Nanobody design against a GCN5-related N-acetyltransferase from Paenibacillaceae

Target sequence: MSIPNLLVREAVKEDIPFLIELNDQFNGVRRSREEVETDLFNGREVIVVAVMEERVVGFACGQIYKSFCYAEHQAEITEMYIQESTRRNGLAGMMIERLEGIFNHSGVKHIKILTGNKNAKAIKTYENAGYDREDEFVFAKELK

Starting nanobody, numbered sequentially along the chain: EVQLVESGGGLVQAGGSLRLSCVASGITLGNKAHAWYRQPPGNERDWVATISRWGIMYADSVKGRFTVSRDNAKNTLYLQMNSLEPEDTATYYCWDNRNDIWGQGTLVTVSS

Backbone model:
Amino acid sequence: MSIPNLLVREAVKEDIPFLIELNDQFNGVRRSREEVETDLFNGREVIVVAVMEERVVGFACGQIYKSFCYAEHQAEITEMYIQESTRRNGLAGMMIERLEGIFNHSGVKHIKILTGNKNAKAIKTYENAGYDREDEFVFAKELK
Amino acid sequence: EVQLVESGGGLVQAGGSLRLSCVASGITLGNKAHAWYRQPPGNERDWVATISRWGIMYADSVKGRFTVSRDNAKNTLYLQMNSLEPEDTATYYCWDNRNDIWGQGTLVTVSS
């Protein structure tokens, strides 16, 4: 029986309506409940949520993967969003820490995260959490 | 193995003070997020305070009366509770965010 008016935890099925709304706010993508439910329970994604006063106010997503090039598992934090009105409470940092704990228990030693180069708030959050900027570019292409 | 052990609870008269301790083993508290929660008898567990590298936050009901701190040399989290009221009666738990680990709790009873 979980509690309370401020908490970070792993996502559960009951969070789906909040996750759909938050994702729409963050990425401009609205998924159906059925689609999200299917992906959430069939995927390898790790999702944590920030809860404030019994409302889910943020989420963070991570992927754990293995490459033949490295002995340890690797991870990426692929999404990070908190509603603007609640950003002052350190919740983003707590979600990052919780993902790091989950990743560490899975044998991960290297974590990466991408953010826009103009997103000064996100950049500061990640640097304060101990992440270093990489001197690399991200290239993307849509396939037919 | 990560463990958190609370102590310092007990019976105190209204207006009194207590300091709770939470000793961590298997992890270093460092500057990571840790929190105190409390569970009043017959009620759900409520958030009390959080300490992290981004600052300290308190529930409105305890602001100005409770202070959270930590001593990294002793790997111990503290909750200083002043001006205690009967409504503060609860089992108090410490929590480690990174590993989602809870202590066993320490009972605080505040009498009129």

All structures here were modeled, and every effect on binding is a prediction drawn from them rather than a measurement.

Step 1. R53Y/R98N was predicted to impair binding relative to the starting design, the first template. In CDR2, R53 had rested against target N128 and hydrogen-bonded to its backbone, while the binder's R98, in CDR3, had lain across target E97 and G101. The variant had no reliable pose, so neither swap could be singled out. The template was kept.

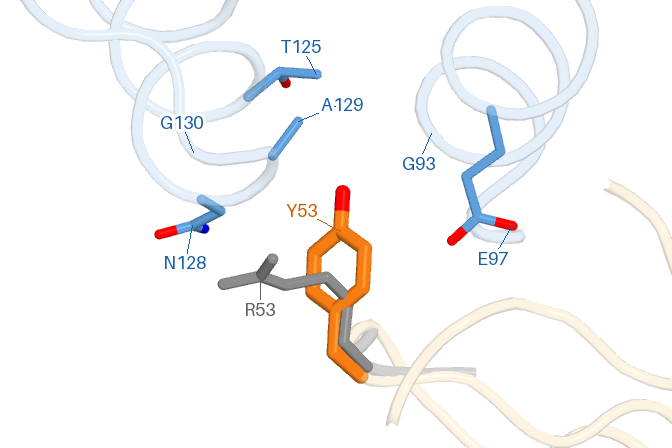
R53Y overlaid on the template's pose near target E97, N128 and A129, with the old side chain gray, the new one orange and target residues blue. In every panel, a dashed line is a polar contact in that particular model; the text counts only contacts that most of the models share.

Step 2. D100G was predicted to improve binding and became the template. D100, in CDR3, had formed a salt bridge with target R98, which glycine only grazed, so the local contacts did not explain the gain. The framework also resettled on the target's N-terminal loop. Binder Y37 moved its hydrogen bond from the backbone of target L6 to that of L7 and leaned on L6, while binder W47 shifted from L6 to L7. This new seating may have outweighed the lost charge pair.

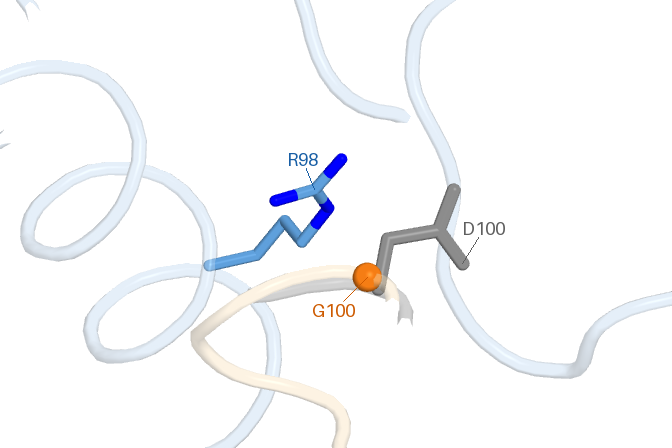
D100G beside target R98.

Step 3. K32N gave a better predicted binder and was carried forward. Lysine and asparagine at this CDR1 position both lay against target E97, so the visible changes were elsewhere. Binder W54 left target N89 and E97 for M94, binder N97 gained a hydrogen bond to target E97, and binder R98 reached target E100. The benefit may have come from these small adjustments along the target helix.

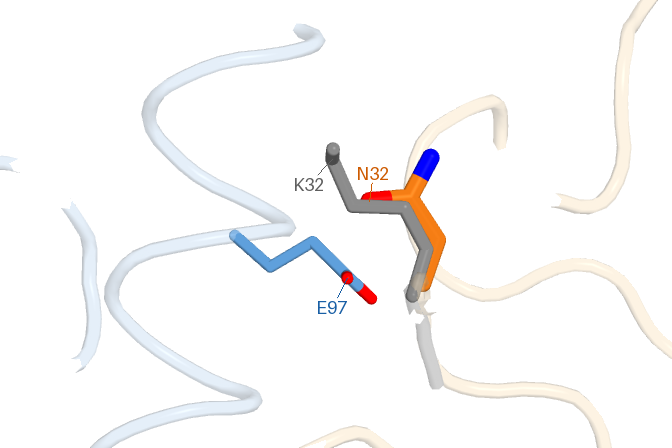
K32N beside target E97.

Step 4. R53G/G100P was predicted to be strongly deleterious, and the template stayed. Binder R53 had been only lightly touching target E97, N128 and A129, and G100 had only brushed target R98. No dependable pose emerged for the variant. Glycine loosens a backbone and proline constrains it, so either swap could have disturbed its loop, but the cause was unresolved.

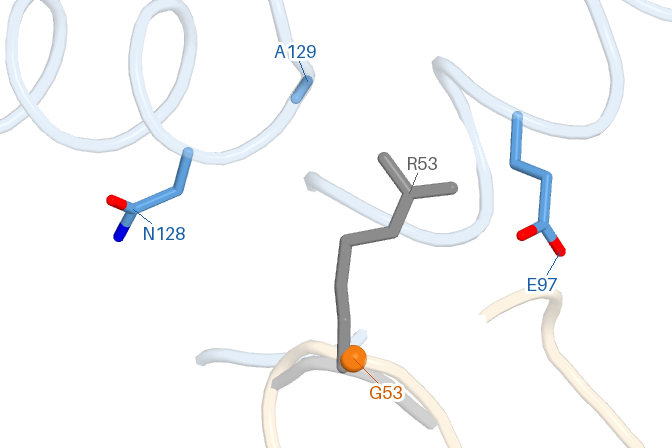
R53G overlaid on the template's pose, with target E97, N128 and A129.

Step 5. The binder swap R98Y was predicted to be beneficial and entered the template. Tyrosine kept the arginine's packing on target E97, E100 and G101 and the backbone hydrogen bond to target R98. The salt bridge with target E100 disappeared, as did the packing of binder N97 on target M94. Glycine leaves an open patch on a helix, and a flat ring plausibly covered G101 well enough to make the charge unnecessary.

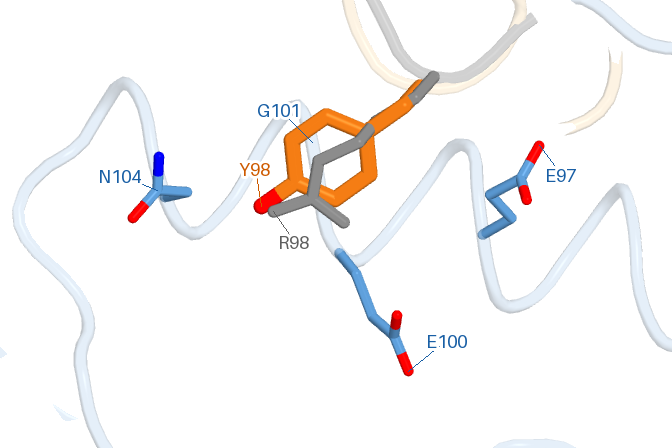
Binder R98Y with target E97, E100, G101 and N104.

Step 6. N97K made a much poorer predicted binder and was dropped. N97, in CDR3, had hydrogen-bonded to target E97 and to the backbone of M94. The variant adopted a different pose, in which the lysine lay on target F26, hydrogen-bonded to N27 and formed a salt bridge with E79. The long, charged side chain probably could not fit where the short amide had anchored the loop.

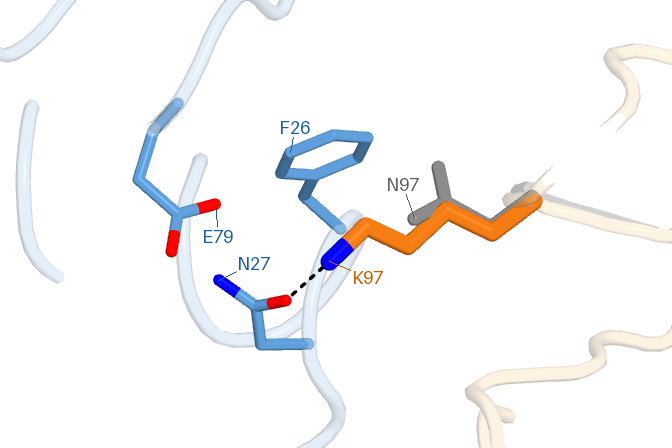
N97K with target F26, N27 and E79, the earlier binder overlaid on the variant's pose.

Step 7. W54F was predicted to impair binding severely, leaving the template unchanged. The CDR2 tryptophan had spanned target G90, G93 and M94, whereas phenylalanine reached only G93. The two glycines, about a helical turn apart, form a flat surface that the smaller ring was apparently unable to cover.

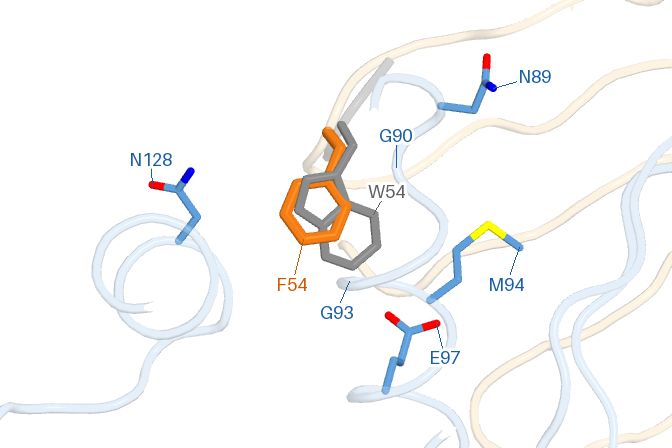
W54F with target G90, G93 and M94.

Step 8. A large loss of binding was predicted for W54Y/Y98T, which was set aside. Y54 covered target G90 and G93 and reached N128, but missed M94. T98 made only glancing contact where tyrosine had covered target E97, E100 and G101. Binder Y37 and W47 also slipped from target L7 back to L6. Both swaps reduced the aromatic surface against the helix, though their separate costs were unknown.

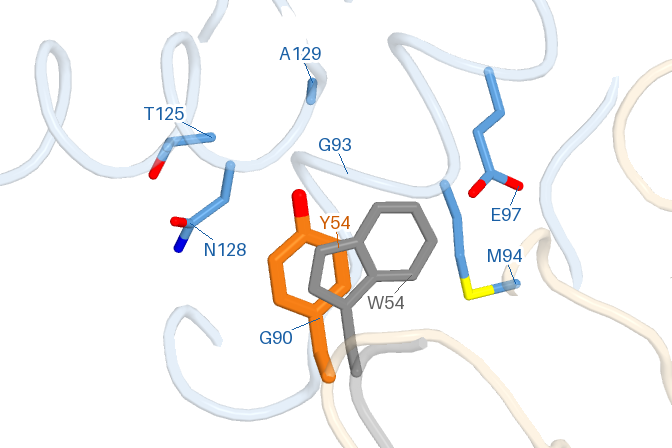
W54Y with target G90, G93, M94 and N128.

Step 9. A33Y/T50N was a far poorer predicted binder and was not kept. In CDR1, Y33 preserved the alanine's contact with target M94 and its backbone hydrogen bond to target E97. In CDR2, N50 lost the threonine's hold on M94. The pose shifted: binder Y37 and W47 let go of target L7, binder W54 left M94, and binder E44 came near the like-charged target E54. Extra bulk at 33, a more polar group at 50, or both may have unsettled the packing around the methionine.

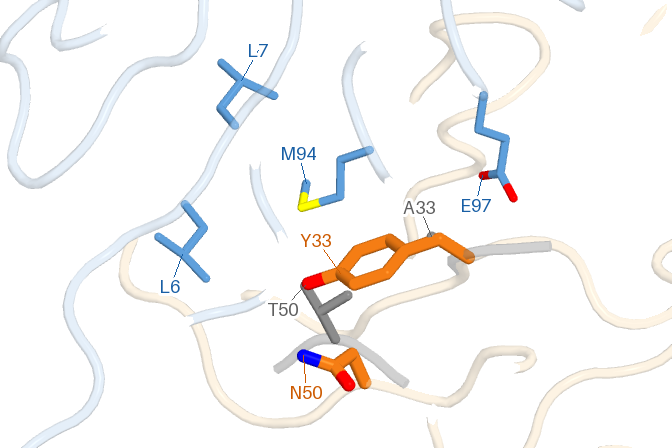
A33Y/T50N with target L6, L7, M94 and E97.

Step 10. N32K/A33S was predicted to improve binding, and both swaps joined the template. The restored K32 lay on target E97, as asparagine had. S33 kept the alanine's contacts with target M94 and E97 and added a side-chain hydrogen bond to E97, while binder W102 picked up target P4. A small hydroxyl beside a carboxylate was a plausible source of the gain, although serine was not tried alone.

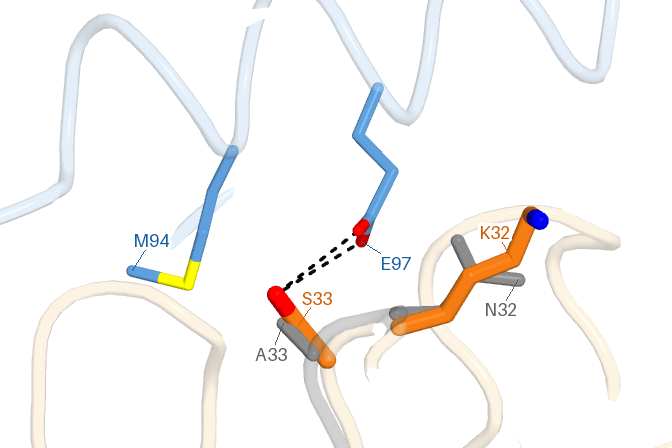
N32K/A33S with target M94 and E97.

Step 11. K32Y/N97T was predicted to be highly deleterious, so the template stood. Binder K32 had rested on target E97, and binder N97 had linked that glutamate to the backbone of target M94 through hydrogen bonds. The variant could not be placed with confidence. Threonine is shorter and branched and may have failed to make those bonds, but the tyrosine could also have contributed.

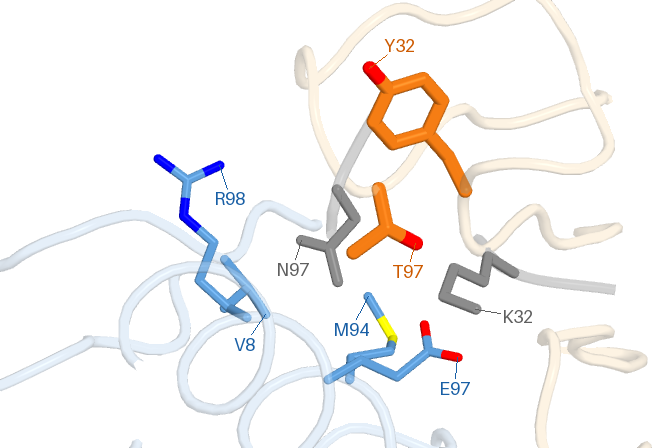
K32Y/N97T with target M94, E97 and R98.

Step 12. T50V/G100D yielded a better predicted binder and became the template. Valine, similar in shape to threonine but nonpolar, stayed on target M94, and binder W95 moved from target L6 onto M94 as well. D100 restored the salt bridge with target R98, while binder Y98 lost its backbone hydrogen bond to that arginine and binder W102 left target P4. A more hydrophobic setting for the methionine may have helped. The swaps were not separated, however, and removing the same aspartate had been favorable in step 2.

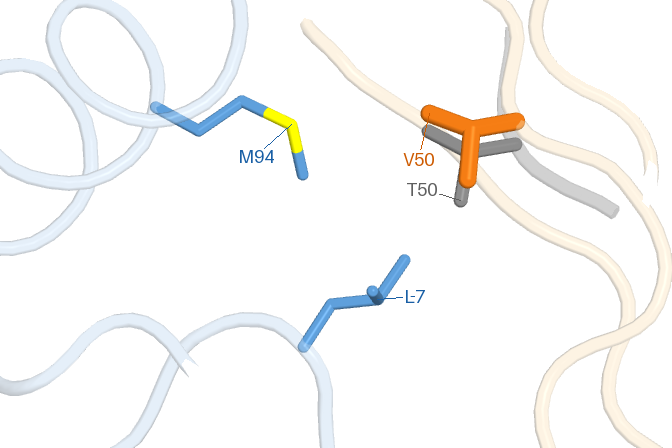
T50V with target L7 and M94.

Step 13. Y98W was predicted to be neutral, and tyrosine was retained. Tryptophan still covered target E100 and G101 but exchanged E97 for N104, farther along the helix. This patch seemed to accept either ring, with the new contact roughly offsetting the lost one.

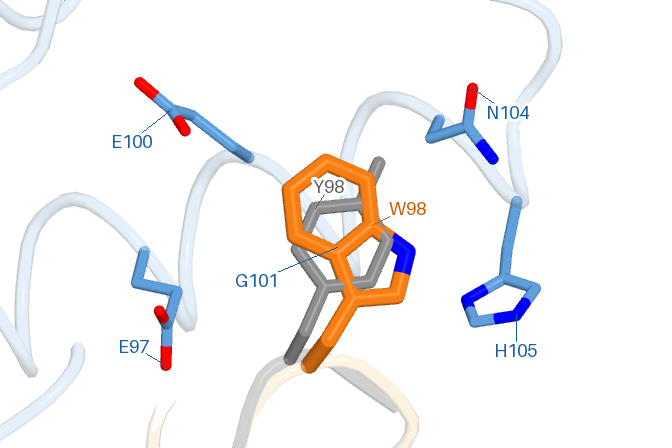
Y98W with target E97, E100, G101 and N104.

Step 14. V50F was predicted to impair binding sharply and was discarded. Phenylalanine kept the valine's contact with target M94 and also reached L7, while binder D60 came close to target E53, another acid. The ring may have been too large for the space, and the like charges may have added a penalty.

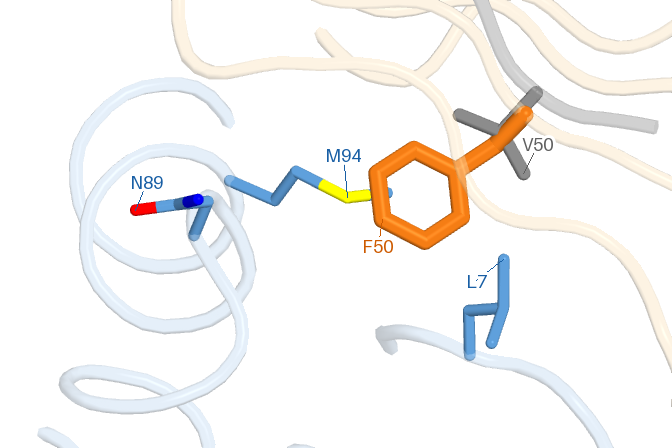
V50F with target L7, N89 and M94.

Step 15. K32D/N97G was a much poorer predicted binder, and the template was unchanged. Binder K32 had lain on target E97. Binder N97 had hydrogen-bonded to target E97 and the M94 backbone and had rested against target R98. Modeling produced no trustworthy pose for the variant. An acid next to E97 and the loss of the amide were both plausible causes.

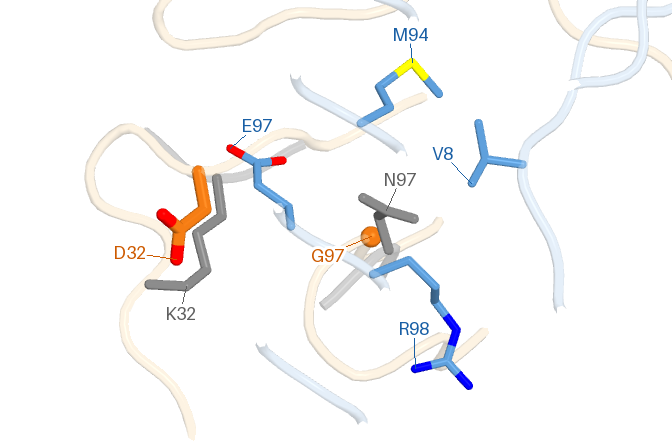
K32D/N97G with target M94, E97 and R98.

The best design was the template from step 12. It differed from the start by A33S/T50V/R98Y and was a far better predicted binder, with a confidently modeled interface.

Final sequence: EVQLVESGGGLVQAGGSLRLSCVASGITLGNKSHAWYRQPPGNERDWVAVISRWGIMYADSVKGRFTVSRDNAKNTLYLQMNSLEPEDTATYYCWDNYNDIWGQGTLVTVSS

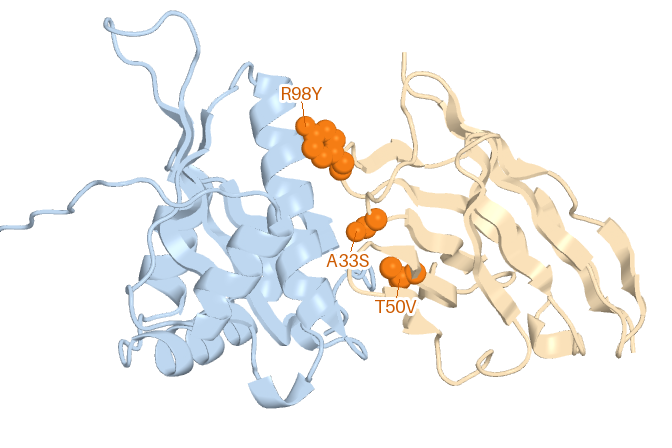
The final complex, with the target pale blue, the binder pale orange and the side chains that differ from the start as orange spheres.

Overall, the predictions favored a binder that gripped the target helix running from G90 to H105. Around target M94 they favored hydrophobic packing from binder W95 and a compact residue such as valine at 50. The flat target surfaces suited broad rings: tryptophan at binder 54 over G90 and G93, and tyrosine or tryptophan at binder 98 over E100 and G101. Target E97 was best served by short hydrogen-bonding side chains, binder S33 and N97, with lysine or asparagine alongside at 32.

At the edges, binder Y37 and W47 held the target's L6–L7 loop, R53 bonded to the backbone of target N128, and N99 bonded to target H105. Binder D100 paired with target R98, though that salt bridge was not consistently an advantage.

The predictions argued against a smaller ring at binder 54, a bulky one at 50, and replacing N97. With less certainty, since these swaps came only in pairs, they also disfavored losing R53, a small polar residue at 98, asparagine at 50, proline at 100, tyrosine at 32 or 33, and aspartate at 32.